Mutating a nanobody against the ribonuclease VapC

The starting design is a 125-residue nanobody that sits against a helix and a neighbouring loop of the bacterial ribonuclease VapC. Structures and binding effects alike come from a model's scoring of the interface, and none is measured.

VapC sequence: MSGLKYILDTNIIIGLLKANPTAIALAESVRLDLGECAISQITRMELLGCKGISEAEESSIHQFLACCVVLMIDETVECEAIRFRKHSSLKLPDAIIAATAQVHNLNLLSLDERLVSQYERAVKDNR

Starting nanobody: QVQLQESGGGLVQPGGSLRLSCAASGFTSSSSPMGWFRQAPGKEREFVAASISRINLANYADSVKGRFTISTDNAKNTVYLQMNSLNSGDTAVYYCAALNPRPGENVRTAGYAYWGQGTQVTVSS

The predicted pose of the binder on its target:
């Protein structure tokens, strides 16, 4: 058993790194332990691939990633992401996150309530 | 040069609390995750907890979840380990460590480059 409970998207990670009060409150509400958190390979790409990223910002991202489990886009995740793209309105990065969450049975933690709702609907509809 | 110095160890009764400190010098705390490991006599050193120096979030070993809290004071370059509800299984030498993570490394399994000399925690019953 992996012990993973959550998958984090880009916006919650940025919020936490910038000490956004809403992000902190959400993390506290679930007593967030980064050892129970997963991050998709696509999210790592989004974080580190940001234009104009400073050395300090990049260092903070690497520290955050080291405390979490980074989940790769393997063939199983790829197949599920394709299904999400065919059967929902999710854009490809979100479809990859949804597929990763479904394959690993994770709850999405995000500051964007609309994205969480889209994800929950897409997971249900992907049947 | 990176130097790590632990303090706060001691003898405590079961159910008691201790707070360990690790003072770091020779690097900025924002550039390295800091962690705690422990080693009981005759056992392998094991991961306890690690934190991100800029935010108050951490990765905890299963055996200490809910009882231990790691935190940082970036102004003092110090990492703390608050240990509550101690039991005899927590008796060990506790080591502070610093990691400069390479891509793909995890704080639980990475090779840590810098270690303190350790502080003894004894839970007597």
């Amino acid at each position: 058993m992996s012990g993973l409970k959550y998958i984090l998207d880009t916006n919650i990670i940025i919020g936490l790194l910038k000490a956004n009060p809403t992000a902190i409150a959400l993390a506290e509400s679930v007593r967030l332990d980064l050892g129970e958190c997963a991050i998709s390979q696509i999210t790592r790409m989004e974080l580190l691939g940001c234009k104009g990223i400073s050395e300090a910002e990049e260092s903070s991202i690497h520290q955050f990633l080291a405390c979490c489990v980074v989940l790769m886009i393997d063939e199983t995740v790829e197949c599920e992401a394709i299904r999400f793209r065919k059967h929902s309105s999710l854009k490809l990065p979100d479809a990859i996150i949804a597929a990763t969450a479904q394959v690993h049975n994770l709850n999405l933690l995000s500051l964007d309530e609309r994205l969480v709702s889209q994800y929950e609907r897409a997971v249900k509809d992907n049947r | 040069q990176v130097q790590l110095q632990e303090s706060g160890g001691g003898l405590v009764q079961p159910g008691g609390s201790l707070r360990l400190s690790c003072a770091a010098s020779g690097f900025t705390s924002s550039s390295s995750p800091m962690g705690w490991f422990r080693q009981a006599p005759g056992k392998e050193r094991e991961f306890v907890a690690a934190s991100i120096s800029r935010i108050n979030l951490a990765n905890y070993a299963d055996s200490v979840k809910g009882r231990f809290t790691i935190s940082t004071d970036n102004a003092k370059n110090t990492v703390y380990l608050q240990m509550n509800s101690l039991n005899s299984g927590d008796t060990a030498v506790y080591y502070c460590a610093a990691l400069n993570p390479r891509p793909g490394e995890n704080v639980r399994t990475a090779g840590y480059a810098y270690w303190g000399q350790g502080t003894q925690v004894t839970v007597s019953s």

Residues are numbered sequentially along each chain, not by an antibody scheme, and all mutations are in the binder.

CDR2 supplies most of the hydrophobic contact. Its Ile52 rests on the target's helical Gln63, Phe64 and Cys67, Ile55 on Leu17 and Phe64, and Leu57 on Leu16 and Leu34. The binder's Ala58, Asn59, Tyr60 and Lys65 follow the target loop from Asp33 to Glu36. Pro33 in CDR1 leans on the target's Gln63, while Asn106 and Val107 in CDR3 hydrogen-bond to the target backbone where the helix ends.

The first mutant, p.Gly104Ser, is predicted to weaken binding greatly, so the starting design remains the running best. Gly104 only grazes the target's Arg44; the serine finds no stable partner, and the nanobody docks differently. Glycine allows backbone angles that other residues resist, which may matter to the shape of CDR3.

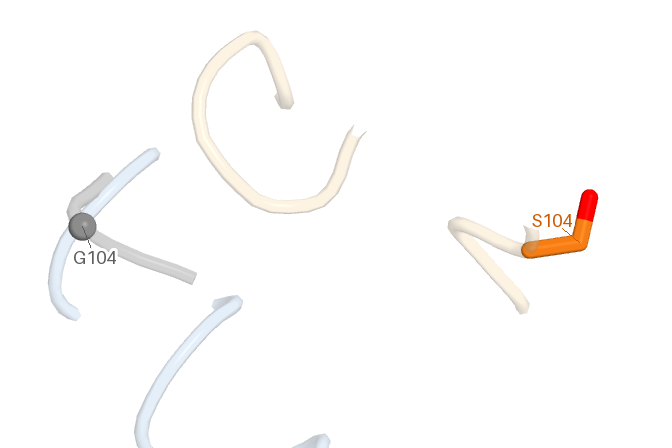
Close-up of p.Gly104Ser with the old binder laid onto the new pose, old side chain gray and new orange; target residues, blue in these views, are too distant to appear. Here and below, any dashes link polar atoms that lie close in one sampled model; the text counts only contacts that most of the models share.

Pairing p.Ile52Leu with p.Ala58Arg gives a mutant that is inferior by the score, and it is dropped. Leu52 keeps the target's Gln63 and Cys67 but loses Phe64, while the binder's Pro101 picks up Gln63. Arg58 retains alanine's backbone hydrogen bond to the target's Leu34, with no added contact from its long side chain. Either mutation could be responsible.

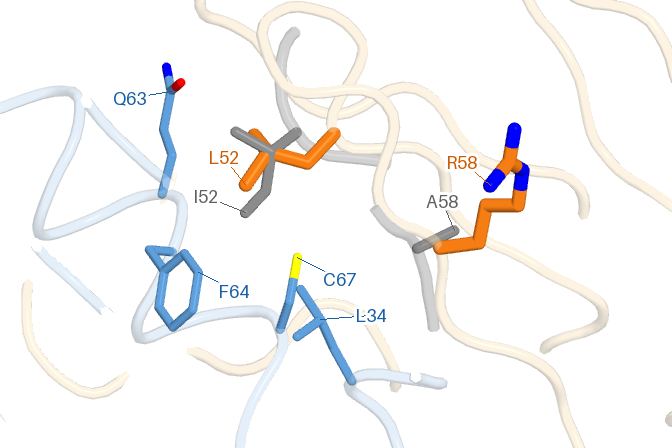
The p.Ile52Leu and p.Ala58Arg sites with target Leu34, Gln63, Phe64 and Cys67.

For p.Pro33Arg, the predicted effect is strongly negative, and proline stays. Pro33 lies against the target's Gln63, but with arginine the model cannot place the nanobody reliably. A long, charged side chain is probably hard to fit so close to the helix.

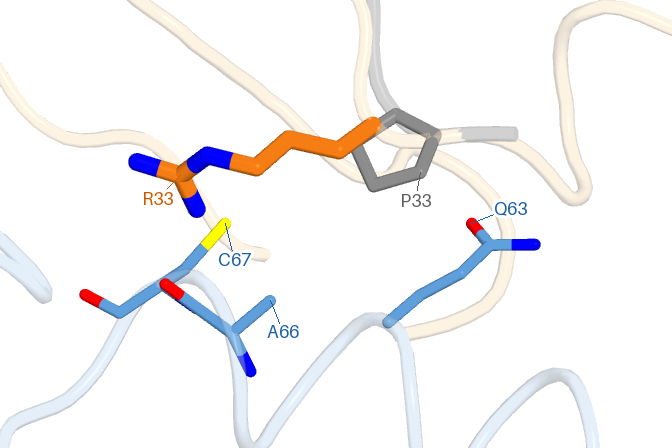
The p.Pro33Arg mutant laid onto the earlier pose, with target Gln63, Ala66 and Cys67.

With p.Val107Phe, predicted affinity decreases, so the running best is unchanged. Val107 nestles against the target's Ala66 and Cys67 and shares a backbone hydrogen bond with Ala66. Phenylalanine ends up on the target's Thr22, Ala25 and Leu26 in a different pose, suggesting that the ring is too bulky for the original spot.

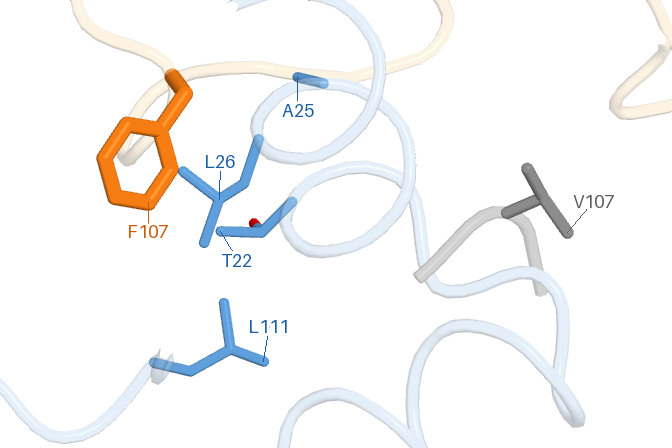
The p.Val107Phe site, old binder laid onto the new pose, with target Thr22, Ala25, Leu26 and Leu111.

The p.Ser32Tyr mutant is superior by the score and becomes the running best. Serine and tyrosine both just brush the target's Gln63, so the contacts do not explain the gain.

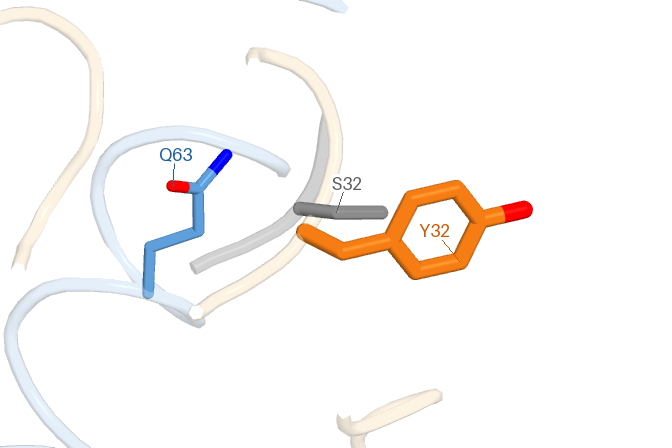
The p.Ser32Tyr site with target Gln63.

Combining p.Ile55Asp and p.Gly104Ala is expected to give a much weaker binder, and neither is kept. The pose shifts: position 55 trades the target's Leu17 and Phe64 for a faint touch on Val70, and position 104 goes from grazing Arg44 to grazing Glu28. A carboxylate is a poor match for a hydrophobic patch, but replacing Gly104 has already proved costly by itself, so the blame cannot be assigned.

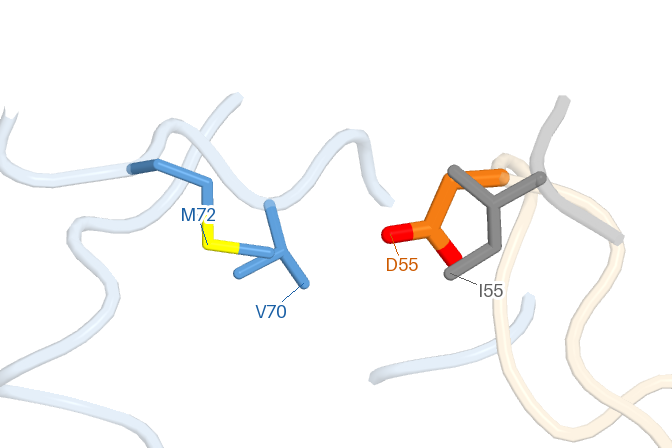
The p.Ile55Asp site, old binder laid onto the new pose, with target Val70 and Met72.

Next, p.Leu57Thr is predicted to weaken binding sharply and is discarded. Leu57 lies against the target's Leu16 and Leu34, whereas the threonine mutant has no dependable pose. Shorter, polar and branched close to the backbone, threonine probably cannot fill the same hydrophobic space.

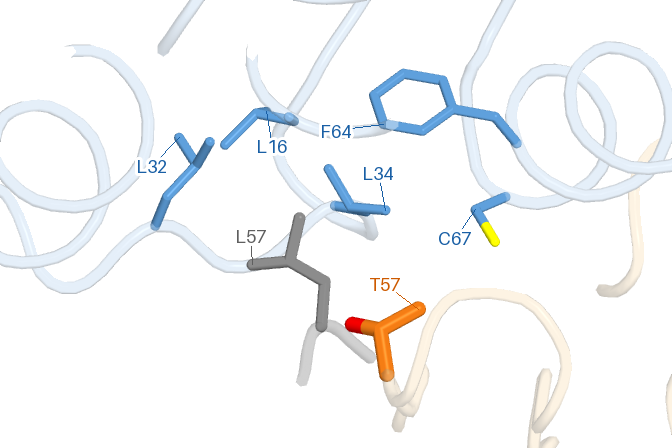
The p.Leu57Thr site with target Leu16, Leu32, Leu34, Phe64 and Cys67.

The mutant carrying p.Tyr32Thr and p.Asn106Trp is far inferior by the score, leaving the running best in place. Tyr32 lightly touches the target's Gln63 and Asn106 hydrogen-bonds to the backbone of its Cys68; without them, no convincing complex emerges. Tryptophan is unlikely to reproduce a small amide's bond, though losing the favorable tyrosine may also count.

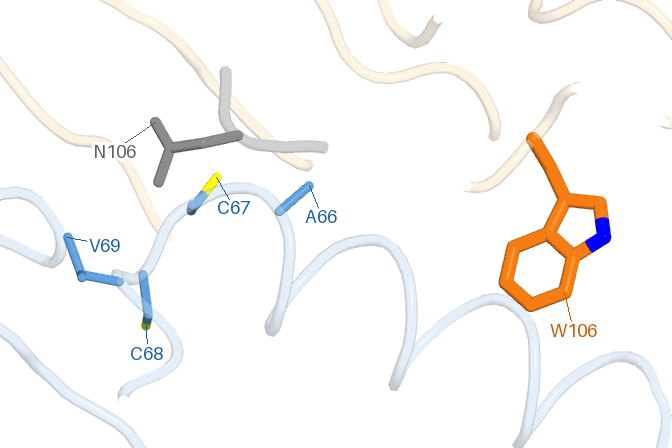
The p.Asn106Trp site, mutant laid onto the earlier pose, with target Ala66, Cys67, Cys68 and Val69.

On its own, p.Ile52Leu increases predicted affinity, and it joins Tyr32 in the running best. Leucine holds on to the target's Gln63, Phe64 and Cys67 and gives up Leu34 in this model, while the binder's Pro101 gains contact with Gln63 and Ala66. Moving the side-chain branch outward may let CDR3 settle closer to the helix. This casts suspicion on Arg58 in the earlier pair, although that mutant also lacked Tyr32.

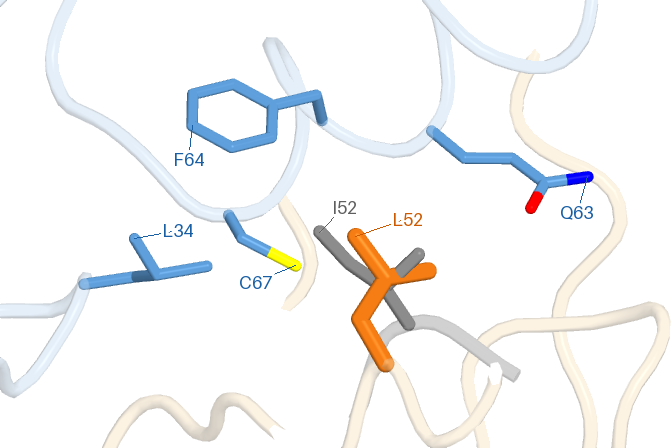
The p.Ile52Leu site with target Leu34, Gln63, Phe64 and Cys67.

When p.Leu52Ile comes with p.Leu57Ile, the predicted effect is heavily negative, so both leucines stay. Ile52 regains the target's Leu34, and Ile57 still meets Leu16 and Leu34. Along the target loop, the binder's Tyr60 stops resting on Asp33 and its Lys65 on Glu36, though Lys65 gains a salt bridge to Asp33. These modest shifts hardly explain so large a drop. The reversion undoes a gain, and position 57 may also dislike branching near the backbone, a feature isoleucine shares with threonine.

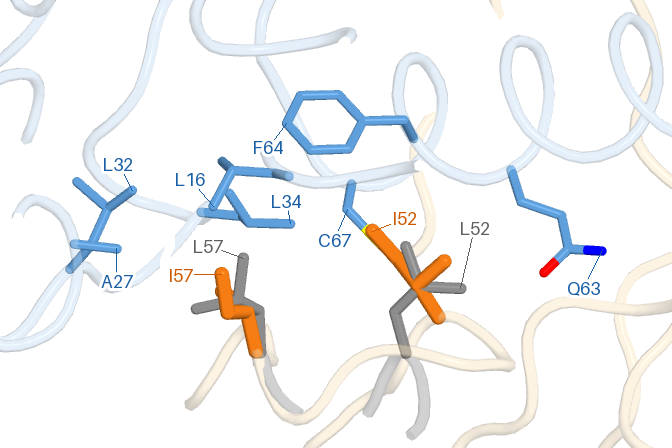
The p.Leu52Ile and p.Leu57Ile sites with target Leu16, Ala27, Leu32, Leu34, Gln63, Phe64 and Cys67.

Together, p.Pro33Val and p.Pro103Trp are predicted to strengthen binding, and both enter the running best. Valine, compact like proline, keeps the contact with the target's Gln63. Position 103 moves from the target's His62 to Arg44 and Leu48, plausible partners for a broad aromatic ring. The binder's Pro101 takes up His62, and its Lys65 forms a salt bridge with the target's Asp33. This mutant alone cannot show which mutation helps.

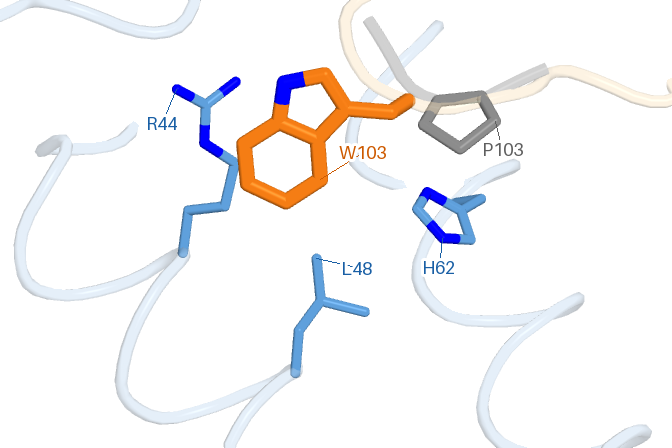
The p.Pro103Trp site with target Arg44, Leu48 and His62.

Introducing p.Glu105Met leaves predicted affinity about the same, and glutamate is retained. Both side chains merely skim the target's Ala66, which may be why removing the charge matters little. The binder's Asn106 loses its hydrogen bond to the Ala66 backbone without evident cost.

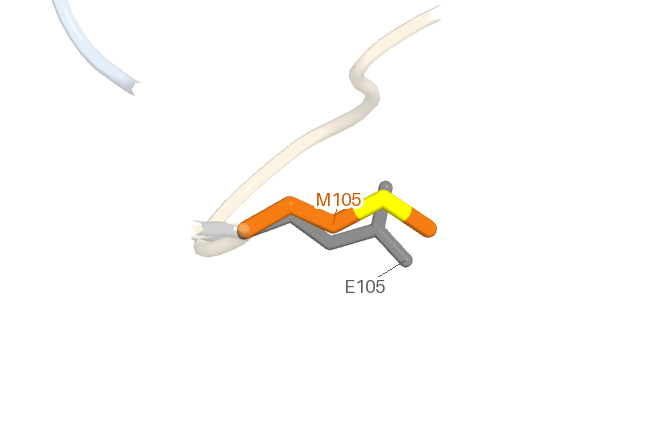
The p.Glu105Met site, with no target residue near enough to draw.

The combination of p.Ala58Arg and p.Asn106Leu is expected to be a far weaker binder and is set aside. Ala58 bonds to the backbone of the target's Leu34, and Asn106 to that of Ala66 and Cys68, but the mutant cannot be docked with any certainty. Leucine's side chain cannot make hydrogen bonds, which offers one explanation. Arg58 has also appeared in an inferior mutant, however, so the cause stays open.

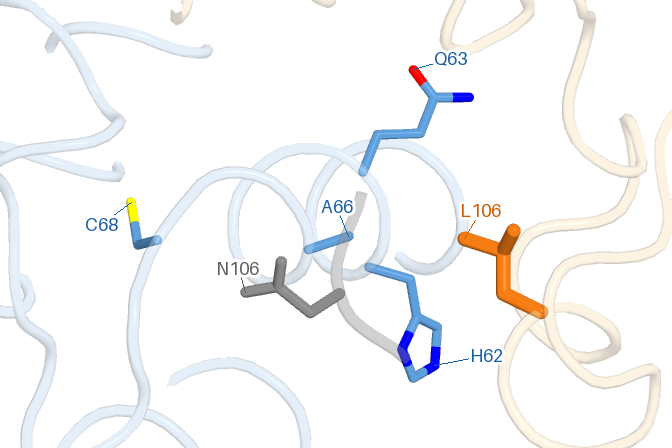
The p.Asn106Leu site, mutant laid onto the earlier pose, with target His62, Gln63, Ala66 and Cys68.

With p.Ser31Ile and p.Pro101Leu, predicted affinity falls steeply, and neither is carried forward. Position 31 exchanges a backbone hydrogen bond to the target's Gln63 for contact with Ser60. Pro101 covers the target's His62, Gln63 and Ala66, whereas leucine meets Ser59 and His62. Farther away, the binder's Ile55 loses the target's Phe64, and its Lys65 loses the salt bridge to Asp33. One or both larger side chains may be nudging the nanobody out of its seat.

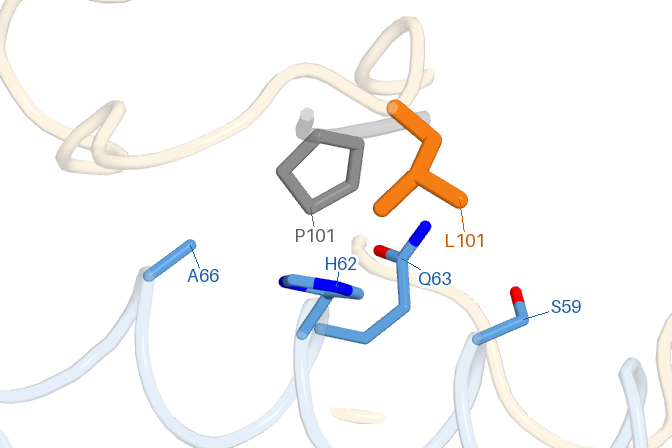
The p.Pro101Leu site with target Ser59, His62, Gln63 and Ala66.

For p.Arg102Lys, the predicted effect is essentially neutral, so arginine stays. Both residues are positively charged and only glance off the target's His62. The binder's Lys65 loses its salt bridge to the target's Asp33 and Pro101 its contact with His62, suggesting that neither is essential.

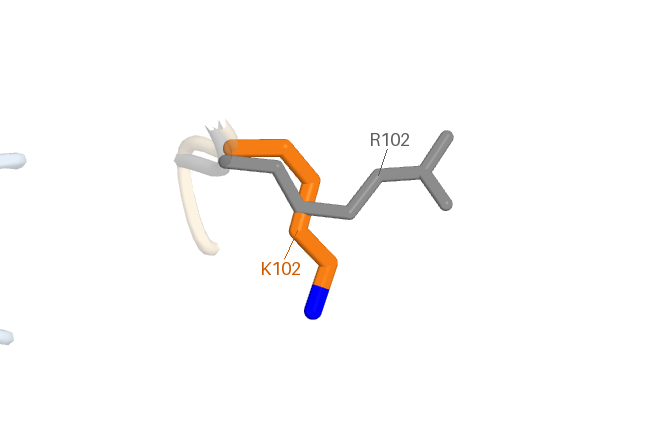
The p.Arg102Lys site, with no target residue near enough to draw.

The reversion p.Trp103Pro is about equal by the score, and the running best keeps tryptophan. Proline gives up the target's Arg44 and Leu48 and returns to His62, which the binder's Pro101 releases. Since the ring can go at so little cost, Val33 is the likelier source of the pair's earlier gain.

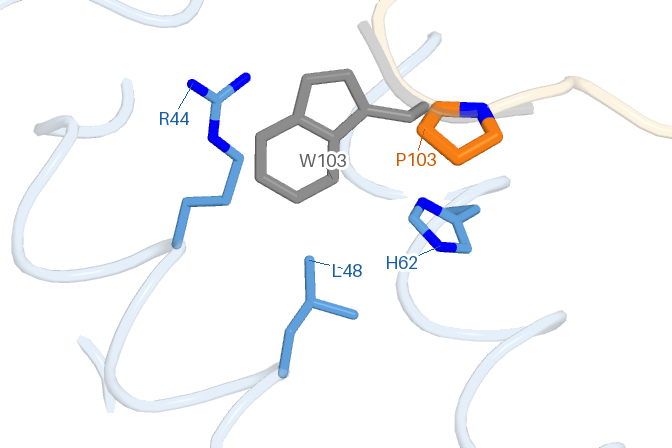
The p.Trp103Pro site with target Arg44, Leu48 and His62.

The best design overall carries p.Ser32Tyr, p.Pro33Val, p.Ile52Leu and p.Pro103Trp. It is far superior to the start by the score, and its interface is modelled with confidence.

Final nanobody: QVQLQESGGGLVQPGGSLRLSCAASGFTSSSYVMGWFRQAPGKEREFVAASLSRINLANYADSVKGRFTISTDNAKNTVYLQMNSLNSGDTAVYYCAALNPRWGENVRTAGYAYWGQGTQVTVSS

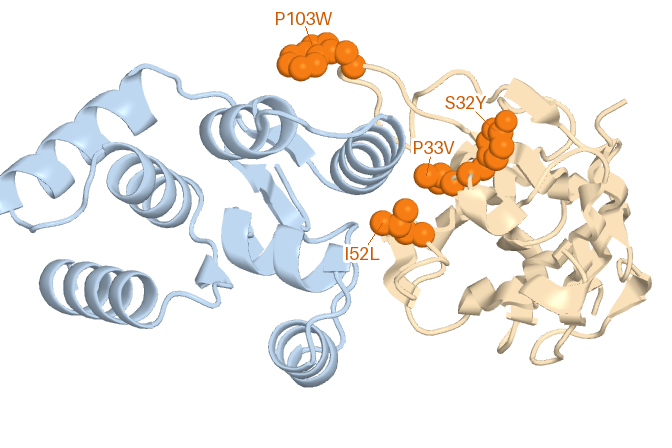
The final complex, with the target pale blue, the binder pale orange and the side chains that differ from the start as orange spheres.

Against VapC, the predictions favor an aliphatic CDR2 covering the target's Leu16, Leu17, Leu34, Phe64 and Cys67, with leucine at binder positions 52 and 57 and isoleucine kept at 55. Beside the target's Gln63, they favor a compact residue such as valine at 33, and tyrosine over serine at 32. Hydrogen bonds frame this core: the binder's Ala58 and Tyr60 engage the target's Leu34 and Asp33, while Asn59, Asn106 and Val107 bind the backbone from Ala66 to Cys68. The binder's Lys65 complements the target's acidic Asp33 and Glu36.

The predictions tolerate the changes tried at binder positions 102, 103 and 105. They argue against arginine at 33, threonine at 57, an aromatic ring at 107 and giving up Gly104. With less certainty, because these changes come only in pairs, they also disfavor a negative charge at 55, isoleucine at 57, arginine at 58, and large hydrophobic replacements for Ser31, Pro101 or Asn106.